# Designing a minibinder against an ImmA/IrrE family metallo-endopeptidase

An exposed strand edge offers backbone hydrogen bonds, nonpolar side chains favor burial, and charged groups need water or a partner. This site on the ImmA/IrrE family metallo-endopeptidase of Levilactobacillus bambusae presents all three to a 74-residue minibinder.

Target: MMEQIMTDLMNYAFDHQINVILTKDLPVTTVSITKVKLRTVIINTRYYIPEQIPLQFAHEIGHVIHNDDAARPLAFTSIYSDSKLEKSAHTWAIKKLLPYYLEDKEPEYINAYDFMESFAIPGHLYPVVVNAIHEAYCS

Starting binder: SFGKVKEIIFFRSEKTGRLGYHLIDEDGDIVASGPAEPEDIEYSKKNYKEVIKKYKENLPEEIKELLKELKKLR

Computed backbone of the complex, before any changes:
């Protein structure tokens, strides 16, 4: 399942002219990053929480899709940031991953914390997750 | 620095028709992906290692510097 998600994200990135670097040369604690102007995402495949790598990948793609570099020349992109600029990338990434969790589940069995645990989604993103689930089922 | 890249694979997207590449390391893992030039497919038949080197070195200098700085954060 995680391998399929990574493949789908790579295909998405390619179809949107986004260069992907999947590196084993970074410390295990270094989160993935993007250079929006270069349309390049750098994914740390040695990250010490491997379940989070798909979220990091989707989040960095989200910054390129939203063209976020124009507004923050010195800003760090991180799934652990709670800045306003990061909110749209968080939302995009969570919405990209949610279908994989929802697959084969009836609405009454959906649990936001269970989804967050599956992808190691940081706890401060709980409101984003709840909203994404609500939009998927309620409108 | 991509470690020991062994292989390059060219592919065409079924959705967009665009030509892409994957660089593959000695463990069989994809380490880079991006757009490819059609000329490089035919050229690679007789110049395989040269084409691999081209795509390894196509990394912008800003990215190379960033990776060096991030490695120092051990």
């Amino acid at each position: 399942m995680m391998e399929q998600i990574m493949t789908d994200l790579m295909n998405y990135a390619f179809d949107h002219q986004i260069n992907v670097i999947l590196t084993k040369d970074l410390p295990v604690t270094t989160v993935s990053i993007t250079k929006v102007k270069l349309r390049t995402v750098i994914i740390n495949t040695r990250y010490y929480i491997p379940e989070q790598i798909p979220l990091q990948f989707a989040h960095e793609i989200g910054h390129v899709i939203h063209n976020d570099d124009a507004a923050r020349p010195l800003a760090f992109t991180s799934i652990y940031s709670d800045s306003k600029l990061e909110k749209s990338a968080h939302t995009w990434a969570i919405k990209k991953l949610l279908p994989y969790y929802l697959e084969d589940k009836e609405p009454e069995y959906i649990n936001a914390y269970d989804f967050m645990e599956s992808f190691a989604i940081p706890g401060h993103l709980y409101p984003v997750v709840v909203n994404a689930i609500h939009e998927a089922y309620c409108s | 620095s991509f470690g020991k890249v062994k292989e390059i694979i060219f592919f065409r997207s079924e959705k967009t028709g665009r030509l892409g590449y994957h660089l593959i390391d000695e463990d069989g893992d994809i380490v880079a992906s991006g757009p490819a030039e059609p000329e490089d497919i035919e050229y690679s038949k007789k110049n395989y290692k040269e084409v691999i080197k081209k795509y390894k070195e196509n990394l912008p200098e800003e990215i190379k510097e960033l990776l060096k700085e991030l490695k120092k954060l051990r």

All structures and outcomes here are computed predictions, so real binding may differ.

Initially, the binder's third strand pairs with target V20 and L22, while its third helix lies against target I33, K35, L38 and I42. Target residues are always labelled as such; all others are the binder's. Each round mutates the running best, beginning with the starting binder.

## Round 1: S13T and D27N

Problem: S13, in the first strand, touches target F14 and hydrogen-bonds to target D15. Loop residue D27 forms a salt bridge with target K24. Would S13T and D27N make the complex more or less stable?

Solution: Far less stable, the prediction says. No reliable pose emerges, so contacts cannot explain the loss.

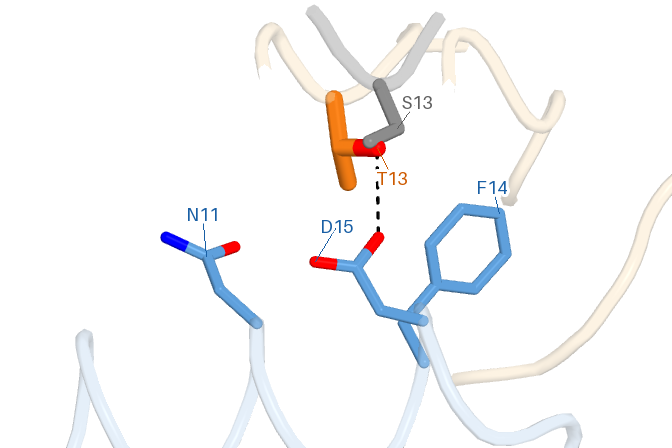
S13T near target F14 and D15, with the old side chain gray, the new one orange and target residues blue. These views use one predicted model apiece and draw its polar contacts as dashes; the text counts only contacts that most of the models share.

## Round 2: S13D and V31I

Problem: S13 hydrogen-bonds to target D15, and V31 pairs its backbone with target L22. Does the S13D and V31I variant bind less or more avidly than the running best?

Solution: Less avidly, as modelled. I31 keeps the backbone bond and D13 still touches target F14, but T16 loses contact with target D15. Repulsion between D13 and that nearby aspartate is a likely cause.

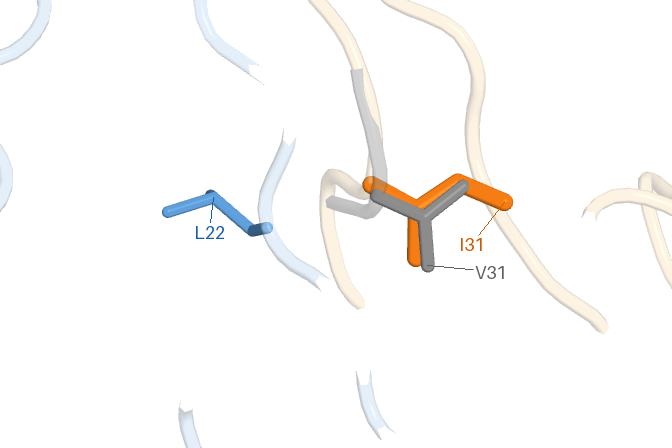
V31I beside target L22.

## Round 3: V31T and L70F

Problem: V31 pairs with target L22, while L70, in the third helix, rests against target L26 and I33. Would V31T and L70F be expected to raise or lower binding?

Solution: Neither; predicted binding is similar, and the running best stays. T31 keeps the backbone bond, which needs no particular side chain. F70 meets target T30 and I33, apparently trading one contact for another.

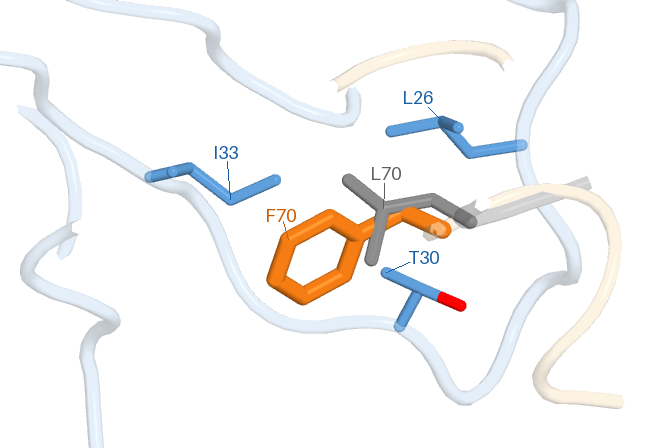
L70F among target L26, T30 and I33.

## Round 4: R18S and K71L

Problem: R18, in the second strand, lies against target F14 and Q17 and hydrogen-bonds to the backbone of target D15. Helical K71 grazes target D25, L26 and P27. Could R18S and K71L give a tighter hold?

Solution: No, a looser hold is predicted. S18 retains only target F14. Losing arginine's reach probably outweighs the new contacts of L71 with target L26 and L66 with target P73.

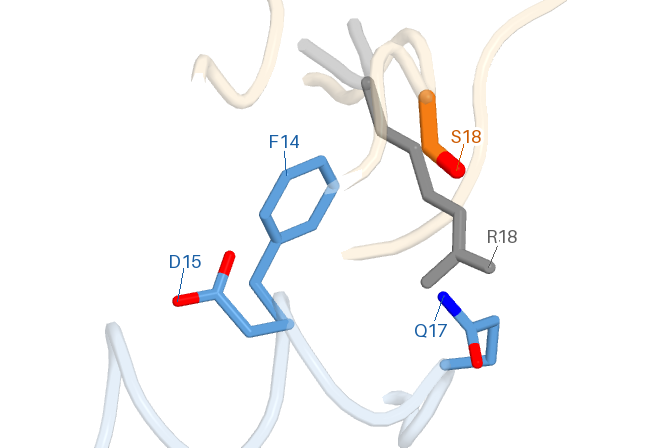
R18S near target F14, D15 and Q17.

## Round 5: S1K and I30V

Problem: Terminal S1 brushes target D25, and I30, in the third strand, sits against target L22. If we make S1K and I30V, do we lose affinity?

Solution: Yes, predicted affinity falls sharply, and the binder's placement becomes uncertain. The smaller valine may cover target L22 poorly, but neither mutation is tested alone.

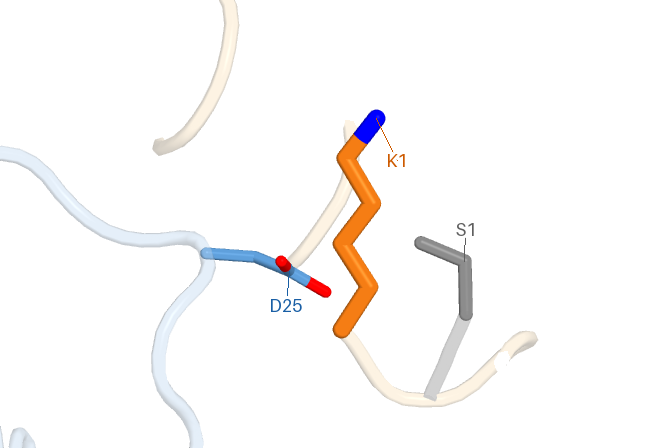
S1K near target D25, with the variant laid onto the earlier design's pose.

## Round 6: D29W and I63W

Problem: D29, in the third strand, forms a salt bridge with target K24. Helical I63 nestles among target K35, L38, T40 and I42. With D29W and I63W, would the complex be more or less stable?

Solution: Much less stable in the prediction, with no dependable pose. The tryptophans remove a charge partner and may overcrowd a patch suited to isoleucine.

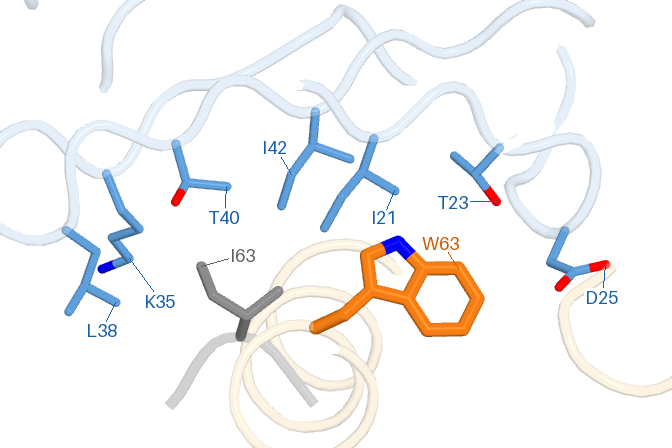
I63W near target K35, L38, T40 and I42, with the variant laid onto the earlier design's pose.

## Round 7: E62D and L70T

Problem: In the third helix, E62 touches target L38 and pairs its charge with target K35, while L70 covers target L26 and I33. Do E62D and L70T make the design bind less or more avidly?

Solution: Less avidly, by computation. D62 makes no lasting contact, T70 keeps only target I33, and I63 loses target K35 and L38. Although T16 gains a hydrogen bond to target D15, the shorter side chains seem to loosen the helix's grip.

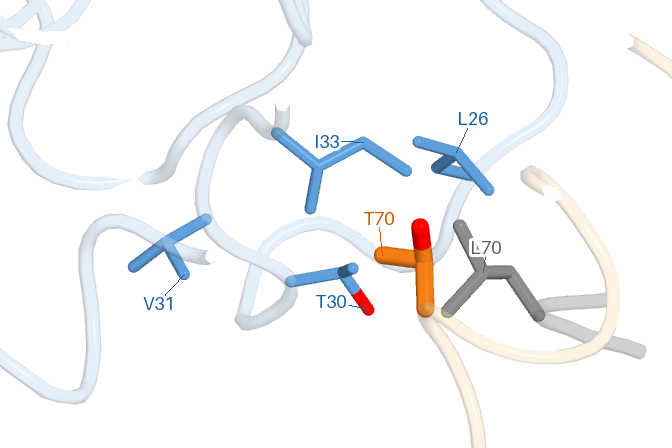
L70T near target L26 and I33, with the old binder laid onto the new pose.

## Round 8: R18Q and D29Q

Problem: R18 contacts target F14, D15 and Q17, and D29 pairs with target K24. Relative to the running best, should R18Q and D29Q raise or lower binding?

Solution: Lower it, the prediction suggests. The pose is unresolved. Glutamine cannot form D29's salt bridge, which may matter, but either mutation could be responsible.

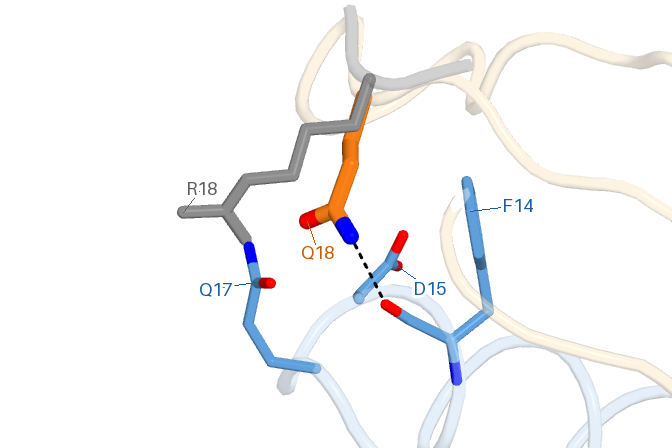
R18Q beside target F14, D15 and Q17.

## Round 9: S13Y and R18L

Problem: S13 and R18 both touch target F14 and hydrogen-bond to target D15. Could S13Y and R18L tighten the hold?

Solution: No, the modelled hold is far looser, without a trustworthy pose. Tyrosine may be too bulky for serine's place, and leucine's side chain cannot hydrogen-bond.

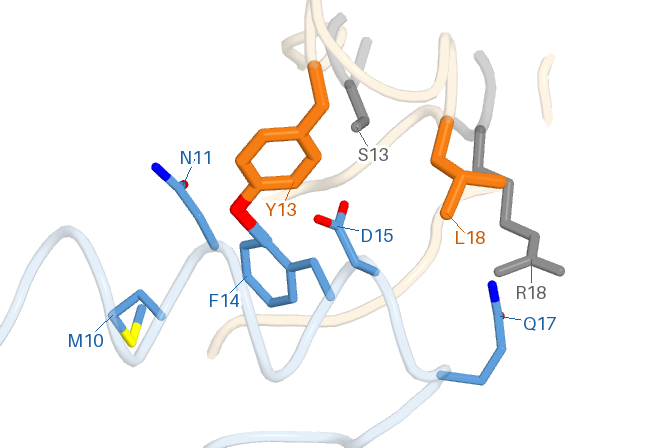
S13Y and R18L around target F14, D15 and Q17.

## Round 10: D27N and E37S

Problem: D27 forms a salt bridge with target K24, whereas loop residue E37 has no lasting target contact. Do D27N and E37S cost affinity?

Solution: Yes, predicted affinity falls. N27 only skims target K24, and S37 stays unengaged. The lost salt bridge is the visible change, though it need not be the cause.

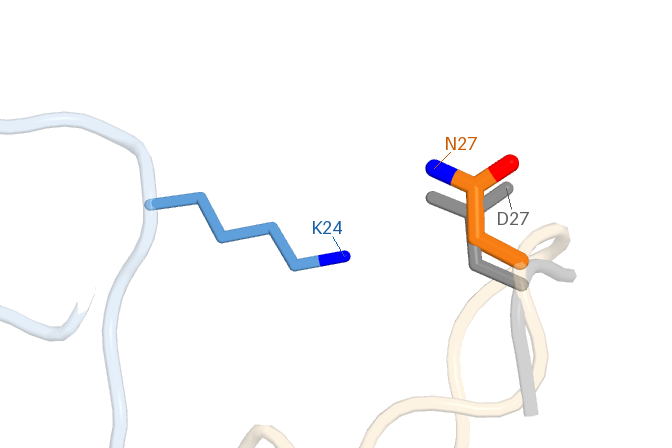
D27N beside target K24.

## Round 11: R18Y and D27S

Problem: R18 contacts target F14, D15 and Q17, and D27 pairs with target K24. Would R18Y and D27S leave the complex more or less stable?

Solution: About equally stable, as computed, so neither is kept. Y18 still lies against target F14 and Q17, suggesting that a ring can replace arginine's long side chain. S27 hardly reaches target K24, so either that salt bridge is dispensable or tyrosine offsets its loss.

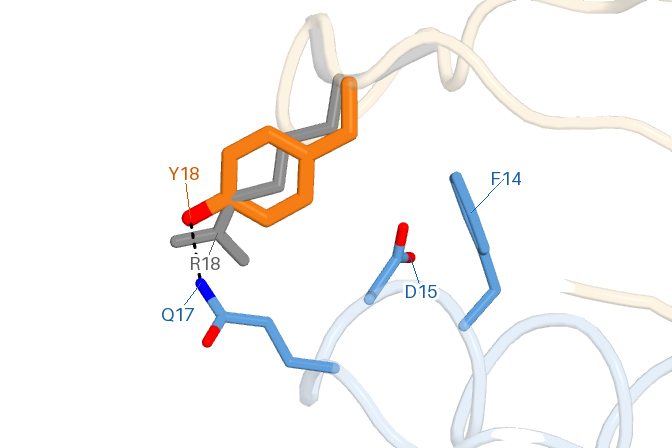
R18Y near target F14, D15 and Q17.

## Round 12: G3L and P35Q

Problem: Loop residue G3 brushes target D25, and P35, in the third strand, grazes target F14 and N19. Does the G3L and P35Q variant bind less or more avidly?

Solution: More avidly in the prediction, and it becomes the running best. L3 has no persistent contact, but Q35 lies against target F14 and Q17 and hydrogen-bonds to the backbone of target F14. Unlike proline, glutamine can donate hydrogen bonds, a plausible advantage, though the pair shares the credit.

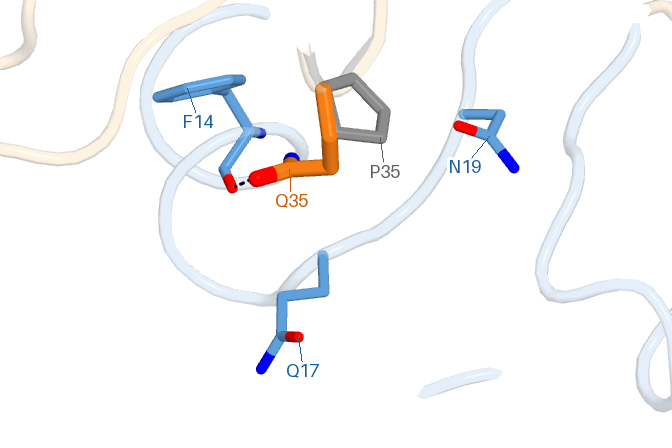
P35Q among target F14, Q17 and N19.

## Round 13: Y48P and L73E

Problem: Neither Y48, in the second helix, nor L73, near the chain's end, contacts the target consistently. Would Y48P and L73E be expected to raise or lower binding?

Solution: Raise it, according to the model, and both join G3L and P35Q in the running best. P48 stays off the interface, E73 merely brushes target P27, and E62 regains packing against target K35. These small changes do not clearly explain the gain.

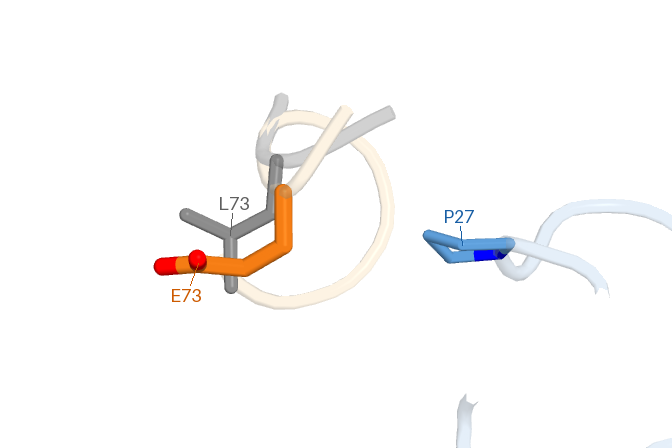
L73E near target P27.

## Round 14: S13L and I63E

Problem: S13 hydrogen-bonds to target D15, and I63 sits among target K35, L38, T40 and I42. Could S13L and I63E give a tighter hold?

Solution: No, a much looser hold is expected, and no convincing pose appears. Leucine lacks serine's hydroxyl, and glutamate would bring charge to a largely nonpolar patch; either could be costly.

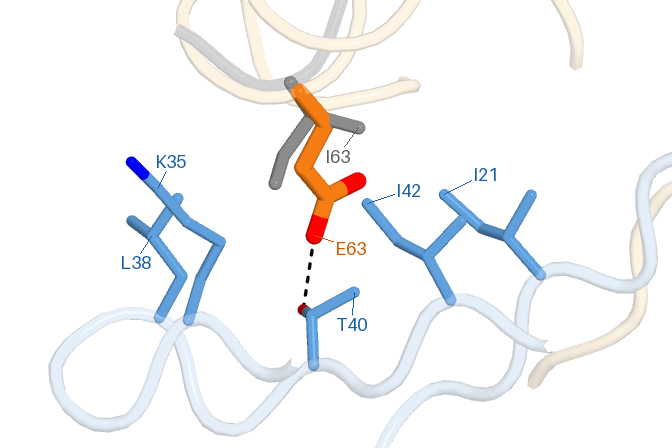
I63E among target I21, K35, L38, T40 and I42.

## Round 15: P60V and L66Q

Problem: Loop residue P60 touches target L38, and helical L66 covers target I33 and K35. If we make P60V and L66Q, do we lose affinity?

Solution: No, predicted affinity is roughly kept, and the running best stays. V60 disengages, Q66 only grazes target K35, E62 loses its salt bridge and K15 leaves target D15. New contacts may compensate: F2, L3 and L59 meet target D25, I21 and N19, respectively.

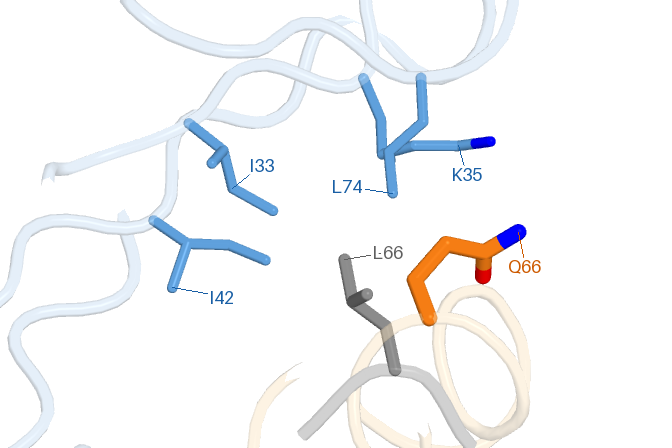
L66Q near target I33, K35 and I42.

## Round 16: E62A and I63N

Problem: E62 pairs with target K35, and I63 contacts target K35, L38, T40 and I42. Would E62A and I63N make the complex more or less stable?

Solution: Less stable, as modelled. A62 only skims the patch, N63 disengages, P60 loses target L38 and L67 loses target I42. Removing a charge pair and a nonpolar anchor together probably unseats the helix.

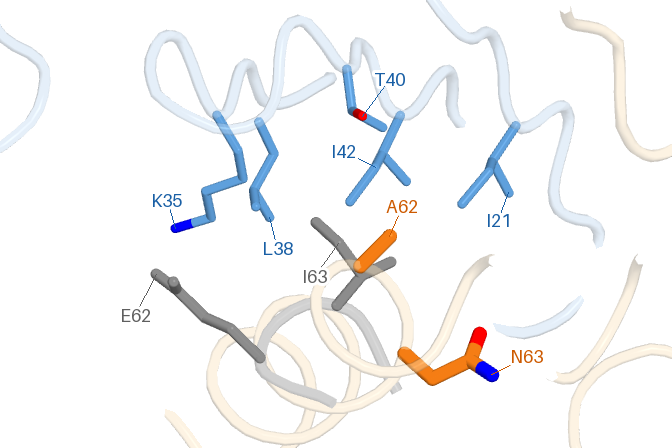
I63N and E62A near target I21, K35, L38, T40 and I42.

## The final design

The overall best carries G3L, P35Q, Y48P and L73E. It is predicted to bind far better than the start, with a confidently modelled interface.

Final binder: SFLKVKEIIFFRSEKTGRLGYHLIDEDGDIVASGQAEPEDIEYSKKNPKEVIKKYKENLPEEIKELLKELKKER

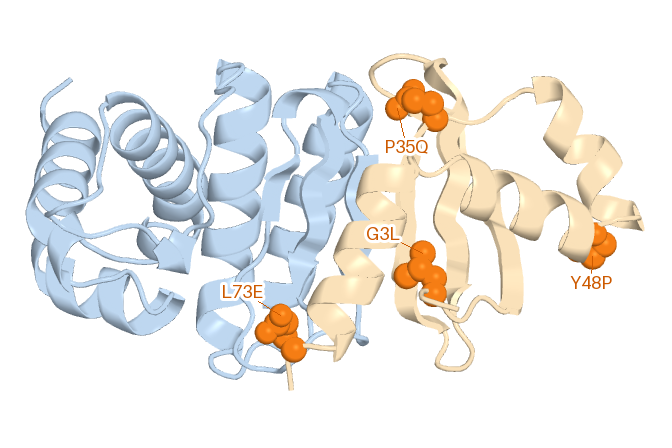
The final complex, with the target pale blue, the binder pale orange and side chains that differ from the start as orange spheres.

## What this target wants

The predictions favor a strand that pairs with target L22 and V20 through the backbones of V31 and S33, with nonpolar I30 against target M10 and L22. Around target F14, they favor small, polar S13, a large side chain such as arginine or tyrosine at 18, and hydrogen-bonding Q35. Acidic D25, D27 and D29 surround target K24, although D27 is replaceable in one pairing.

Along the third helix, they favor isoleucine at 63, nonpolar L67 against target I42, leucine or phenylalanine at 70, and glutamate at 62 to reach target K35. P60 and L66 appear more forgiving.

They disfavor every tested variant that replaces S13, D29 or I63, or shortens I30, E62 or L70. Because all mutations come in pairs, these preferences for individual positions remain inferences.